# Reading a minibinder's interface with a nucleoside-diphosphate sugar epimerase

The target is a protein annotated as a nucleoside-diphosphate sugar epimerase, possibly just one domain of it. Its binding site runs along helices and mixes hydrophobic side chains with charged ones.

Target sequence: MSQPNVPNITLQVSINRDDVINLLLASIAMEEISLAHIINAEGEKIQYAIETMPGPEATLDQLLDVNDSVQDMLAMVIKRELLLENKLKQAIDFITGSN

The binder has 64 residues and meets this site with two helices.

Starting binder: SPPPPDDDDDIIAILKRALEQRREAREQFEAMRDSGASFEDIVKALEATASMFQDTFEEILAFV

In silico complex, binder last:
Amino acid sequence: MSQPNVPNITLQVSINRDDVINLLLASIAMEEISLAHIINAEGEKIQYAIETMPGPEATLDQLLDVNDSVQDMLAMVIKRELLLENKLKQAIDFITGSN
Amino acid sequence: SPPPPDDDDDIIAILKRALEQRREAREQFEAMRDSGASFEDIVKALEATASMFQDTFEEILAFV
Repeated sequence: MSQPNVPNITLQVSINRDDVINLLLASIAMEEISLAHIINAEGEKIQYAIETMPGPEATLDQLLDVNDSVQDMLAMVIKRELLLENKLKQAIDFITGSN
Repeated sequence: SPPPPDDDDDIIAILKRALEQRREAREQFEAMRDSGASFEDIVKALEATASMFQDTFEEILAFV
């Protein structure tokens, strides 16, 4: 995530490099814990579906529904990982480039 | 308040390790998607990844 464009209007808020770094770190930390919560919730849903299926009596439709849910979750996790990678790269570049 | 400037190197190392961990996790999930991994293996990988996210969260918070 790039920082928002600040328009030509400048508030008299003291914004220094250390404050920017702390904001970037807080944003990354919030995304890390948010993704952990999402992943845990999705894993619990999958486990519940496995535990509540009728076993050998499960219909093909039930199995396909669970598989579709798992595939959707994998796609979502893959996308969120890639976005977090981009944010980490941007933060690293800012910290190293703002020396 | 943040620690002295030498800690920039420490936070950079944490962020670089986190980046490598995210890339590796993404590649693992892509492989599981492409190979049709079992639901049990997928759940295990999700749990391991969530644990890594929580560890990284705690490391980063120490600097904020």

Every structure and binding effect here is computed, and none is measured. Each candidate makes one swap in the parent sequence, meaning the best binder so far.

## 1. Candidate I60F

Q: Ile60, in the binder's second helix, rests against the target's Leu25, Ile28 and Ala29. Is predicted binding after I60F up, down or flat?

A: Down, by a lot. Phe60 keeps only Leu25, and the distant binder residues Phe39 and Val43 lose contacts too. The ring probably fits poorly and shifts the helix.

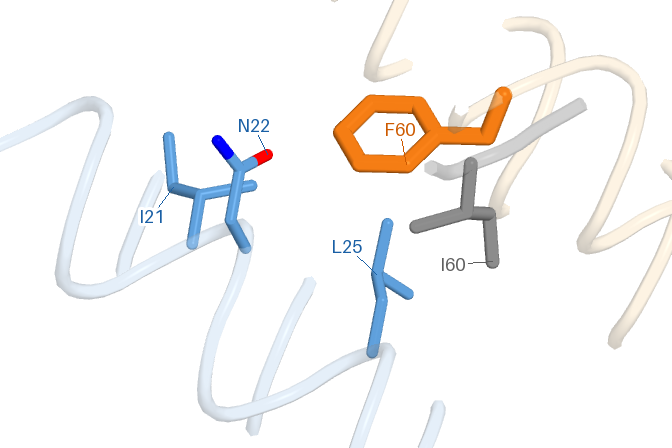
I60F near the target's Ile21, Asn22 and Leu25, with the old binder overlaid on the new pose (old side chain gray, new orange, target blue). These views use one predicted model apiece and draw its polar contacts as dashes; the text goes by what most predictions agree on, which may be fewer bonds.

## 2. Candidate F39L

Q: Phe39, in the second helix, touches the target's Ile50, Val66, Asn67 and Val70. True or false: F39L is predicted to outperform the parent sequence.

A: False, the two roughly tie. Leu39 trades Asn67 for Ile46, so this greasy patch seems not to need a ring.

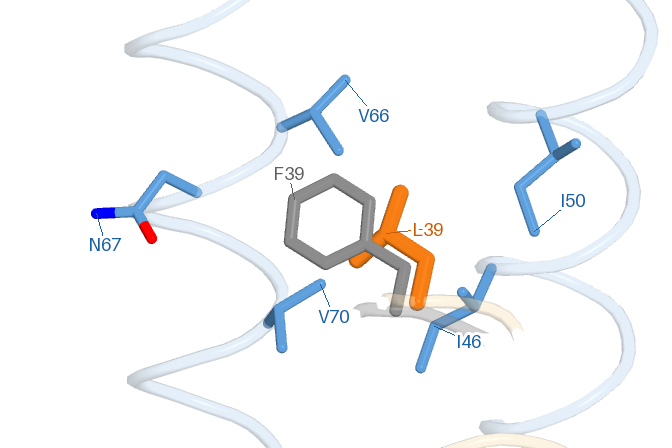
F39L with the target's Ile46, Ile50, Val66, Asn67 and Val70.

## 3. Candidate I60M

Q: Return to Ile60, against the target's Leu25, Ile28 and Ala29. Judge I60M: does predicted binding drop?

A: Yes, steeply. Met60 retains only Ile28, and binder Leu46 and Phe53 both lose the target's Ile39. Since phenylalanine also suffers here, isoleucine's compact, branched shape probably matters beyond its hydrophobicity.

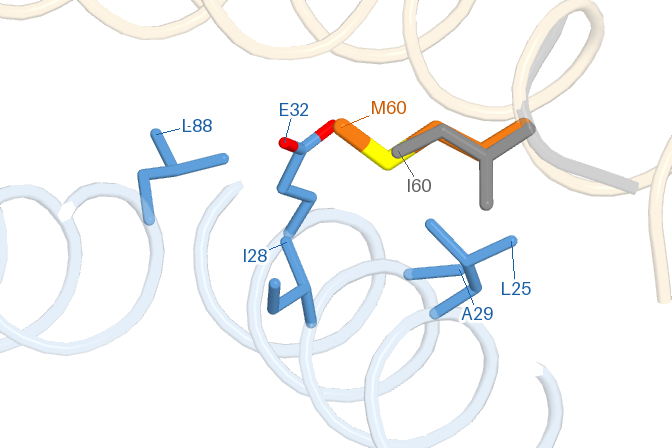
I60M with the target's Leu25, Ile28, Ala29, Glu32 and Leu88.

## 4. Candidate K16G

Q: Lys16, in the first helix, leans on the target's Ile92. Rate K16G: does it help, hurt or stay neutral in the prediction?

A: Neutral. Gly16 hardly reaches Ile92, suggesting that the lysine's contact contributes little.

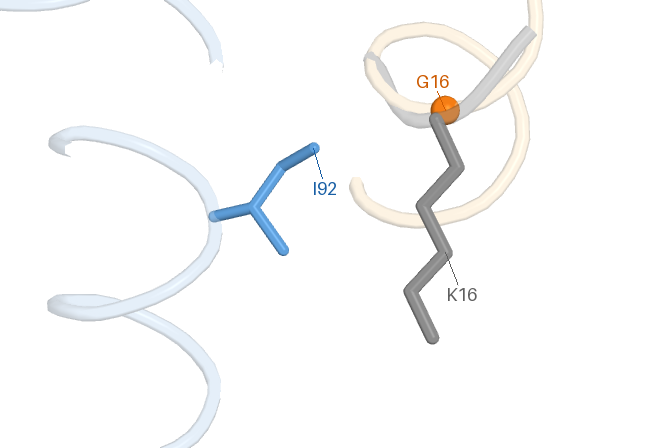
K16G beside the target's Ile92.

## 5. Candidate R33W

Q: Arg33, late in the first helix, touches the target's Ile78. Where does R33W send computed binding: up, down or flat?

A: Down. Trp33 leaves Ile78 for the target's Gln71, Leu74 and Ala75, while binder Gln54 gains the target's Ile33. The broader contact does not explain the decline.

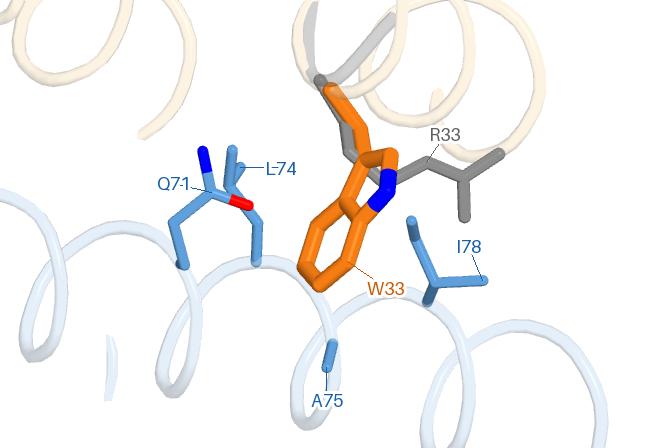
R33W with the target's Gln71, Leu74, Ala75 and Ile78.

## 6. Candidate R22W

Q: Arg22, midway along the first helix, forms a salt bridge with the target's Glu32 and touches its Leu84. True or false: R22W should beat the parent sequence in the model.

A: False, it falls far behind. The pose is too uncertain to read contacts from. Plausibly, tryptophan is too bulky and too weakly polar for a spot beside buried acidic groups.

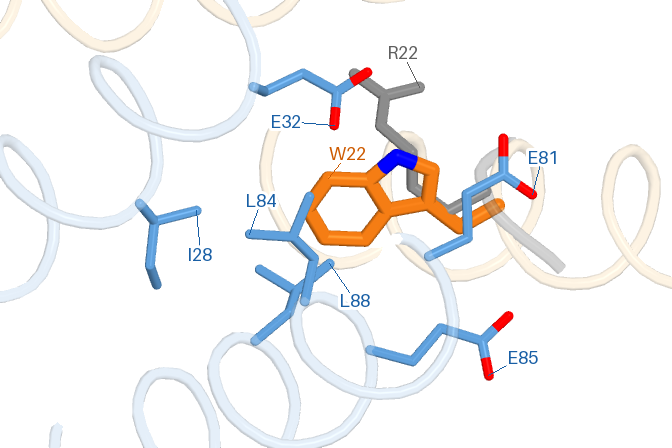
R22W with the target's Glu32, Glu81, Leu84 and Leu88.

## 7. Candidate F57A

Q: Phe57, in the second helix, lies against the target's Ala29 and Ile33. Judge F57A: is binding expected to drop?

A: No, it climbs, and F57A joins the parent sequence. Ala57 keeps the same partners, and binder Leu61 now reaches the target's Ala29. Removing the ring may let the helices settle closer together.

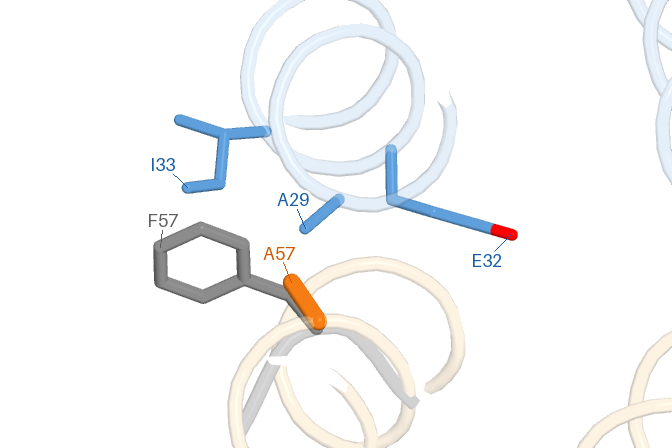
F57A with the target's Ala29, Glu32 and Ile33.

## 8. Candidate F63Y

Q: Phe63, at the end of the second helix, only grazes the target's Asn22 and Leu25. Rate the predicted effect of F63Y: helpful, harmful or neutral?

A: Neutral. Tyr63 stays just as peripheral, and its hydroxyl apparently finds nothing useful to do.

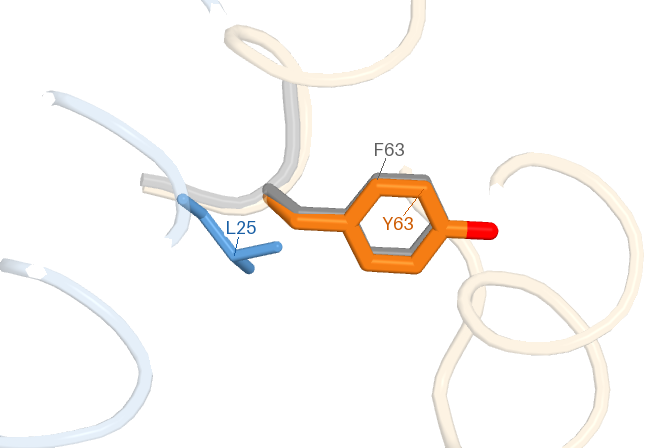
F63Y near the target's Leu25.

## 9. Candidate L15Y

Q: Leu15, in the first helix, nestles against the target's Leu25 and Ile92. After L15Y, is modelled binding up, down or flat?

A: Sharply down. Tyr15 hydrogen-bonds to the target's backbone at Ile21 and Leu25, and adds contacts with its Ile28, Leu88, Ala91 and Ile95. However, binder Asp8 loses Ile95 and approaches the target's like-charged Asp18. The larger ring probably wedges in at its neighbours' expense.

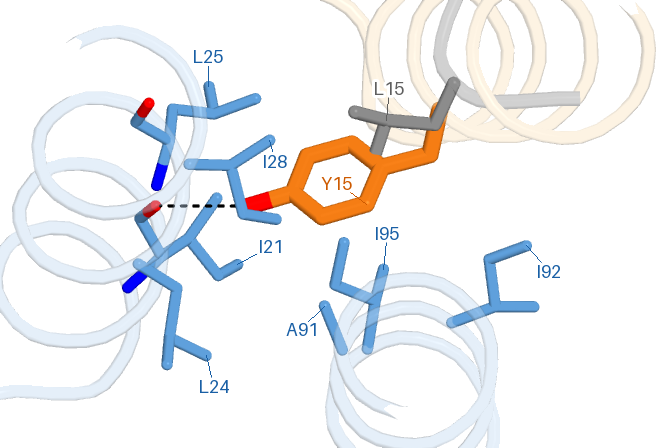
L15Y among the target's Ile21, Leu25, Ile28, Ala91, Ile92 and Ile95.

## 10. Candidate V64T

Q: Val64, the binder's last residue, sits in a loop touching the target's Leu25 and Ala26. True or false: V64T outdoes the parent sequence in predicted binding.

A: False, they come out about even. Thr64 keeps Leu25 but loses Ala26, and binder Arg26 loses some packing against the target's Glu85. A chain end can probably accommodate this similarly shaped polar residue.

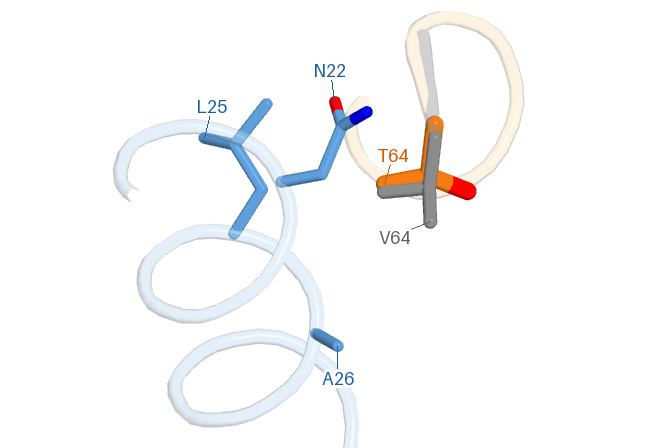
V64T with the target's Asn22, Leu25 and Ala26.

## 11. Candidate L46M

Q: Leu46, in the second helix, meets the target's Ile39 and Met73. Judge L46M: does computed binding fall?

A: No, it holds steady. Met46 keeps those partners and adds the target's Leu74, so this pocket seems to accept either hydrophobic shape.

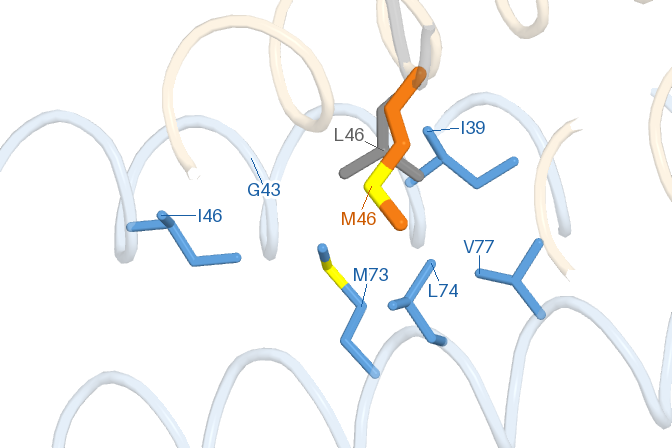
L46M with the target's Ile39, Met73, Leu74 and Val77.

## 12. Candidate I11V

Q: Ile11, early in the first helix, touches the target's Leu25. Rate I11V: is it predicted to help, hurt or be neutral?

A: Neutral. Val11 still reaches Leu25, so the missing carbon appears dispensable.

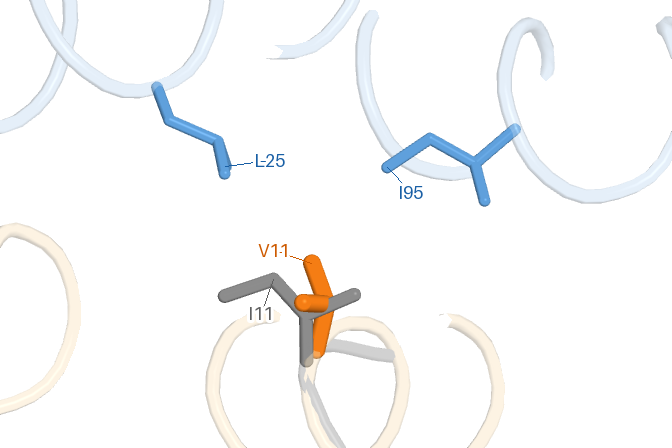
I11V with the target's Leu25 and Ile95.

## 13. Candidate L61I

Q: Leu61, late in the second helix, contacts the target's Ala29. Up, down or flat: what is predicted for L61I?

A: Flat. Ile61 makes the same contact, and the position of the branch seems unimportant here.

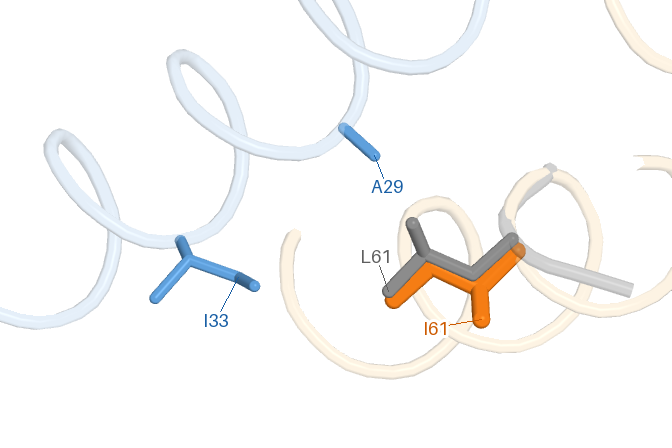
L61I with the target's Ala29 and Ile33.

## 14. Candidate I11L

Q: Consider Ile11 again, beside the target's Leu25. True or false: I11L is expected to bind better than the parent sequence.

A: False, it is essentially a tie. Leu11 adds the target's Ile95, and binder Arg22 packs closer to the target's Glu32, without evident benefit. As with valine, a modest aliphatic side chain seems sufficient.

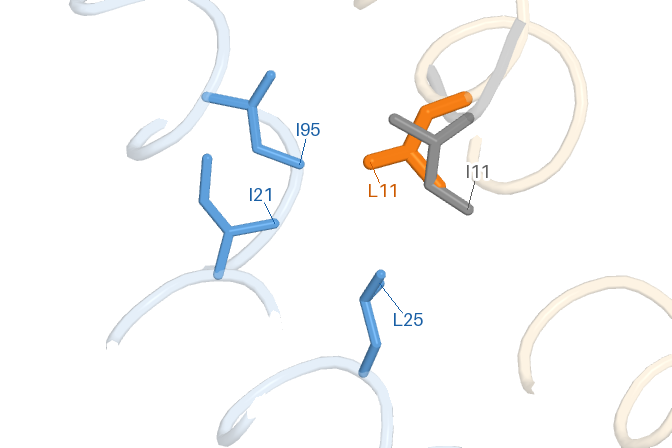
I11L with the target's Ile21, Leu25 and Ile95.

## 15. Candidate I12V

Q: Ile12, in the first helix, rests on the target's Ile95 and Thr96. Judge I12V: does binding weaken in the model?

A: No, it stays level. Val12 preserves these contacts, which probably explains the tolerance.

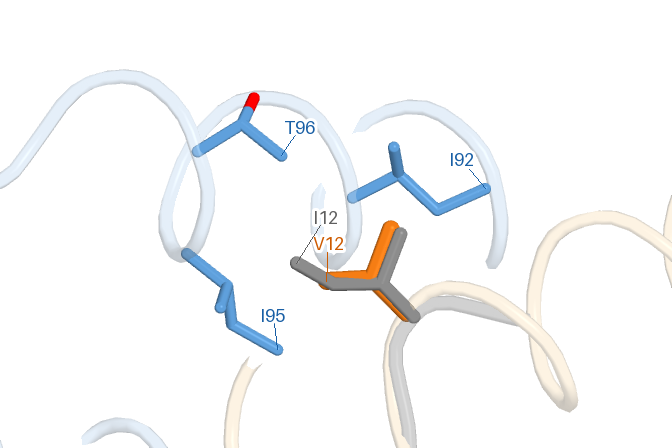
I12V with the target's Ile92, Ile95 and Thr96.

## 16. Candidate R22H

Q: In the current parent sequence, Arg22 forms salt bridges with the target's Glu32 and Glu81 and touches its Leu84. Rate R22H for predicted binding: helps, hurts or neutral?

A: It helps, and R22H is carried forward. His22 hydrogen-bonds to both glutamates, lies snugly against them and Leu84, and adds the target's Leu88. Its small polar ring probably satisfies the acids while fitting a space that tryptophan would crowd.

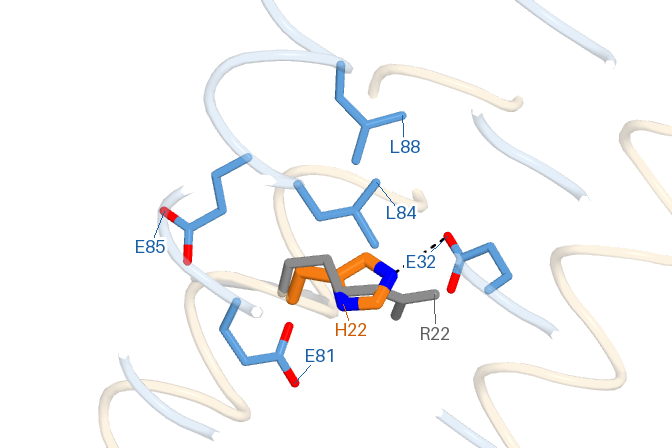
R22H with the target's Glu32, Glu81, Leu84, Glu85 and Leu88.

## 17. Candidate R23Y

Q: Next along the first helix, Arg23 just brushes the target's Glu85. Does R23Y leave predicted binding up, down or flat?

A: Far down, and no reliable pose emerges. Losing a positive charge near Glu85 might matter, but the faint original contact cannot explain so large a fall.

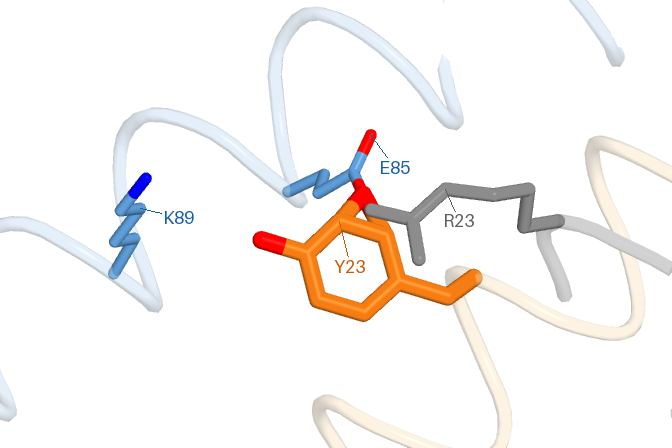
R23Y near the target's Glu85 and Lys89.

## 18. Candidate L61Y

Q: Leu61 still touches the target's Ala29. True or false: L61Y would surpass the parent sequence in computed binding.

A: False, the two are about equal. Tyr61 adds the target's Ile33, while binder Phe53 loses the target's Glu32 and Ala36. Together with the isoleucine result, this suggests a permissive edge position.

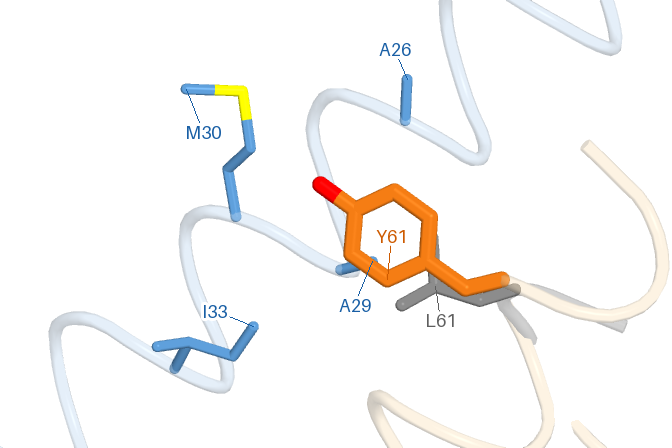
L61Y with the target's Ala26, Ala29, Met30 and Ile33.

## What this target wants

The best design is F57A+R22H, which has a confidently modelled interface and is predicted to bind better than the starting binder.

Final binder: SPPPPDDDDDIIAILKRALEQHREAREQFEAMRDSGASFEDIVKALEATASMFQDTAEEILAFV

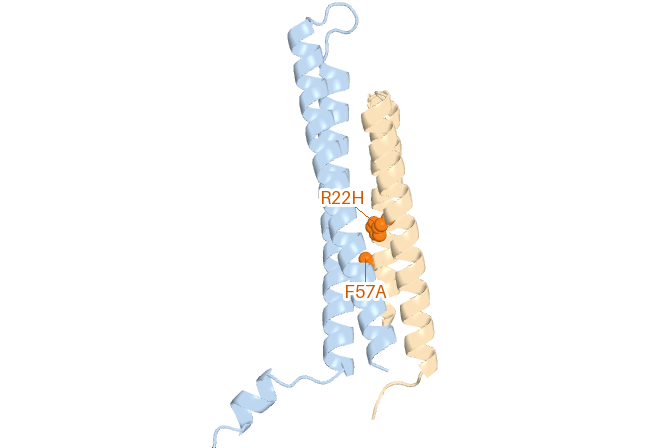
The whole final complex, with the target pale blue, the binder pale orange and the side chains changed from the start as orange spheres.

The predictions favor close fit over added bulk. On the binder, they favor Leu15 and Ile60 against the hydrophobic patch around the target's Leu25, a small Ala57 facing its Ala29 and Ile33, and a compact, polar His22 between its Glu32 and Glu81.

Binder positions 11, 12, 39 and 46 supply hydrophobic contacts and accept the conservative swaps tried, while 16, 61, 63 and 64 look forgiving. Binder Leu19, Phe29 and Phe53 also line the modelled interface, as do salt bridges from Asp8 to the target's Arg17 and from Arg26 to its Glu85, but no swap tests them.

The predictions argue against tyrosine at binder positions 15 and 23, tryptophan at 22 and 33, phenylalanine at 57 and 60, and methionine at 60. On this surface, they favor a side chain that suits its space over one that simply touches more of the target.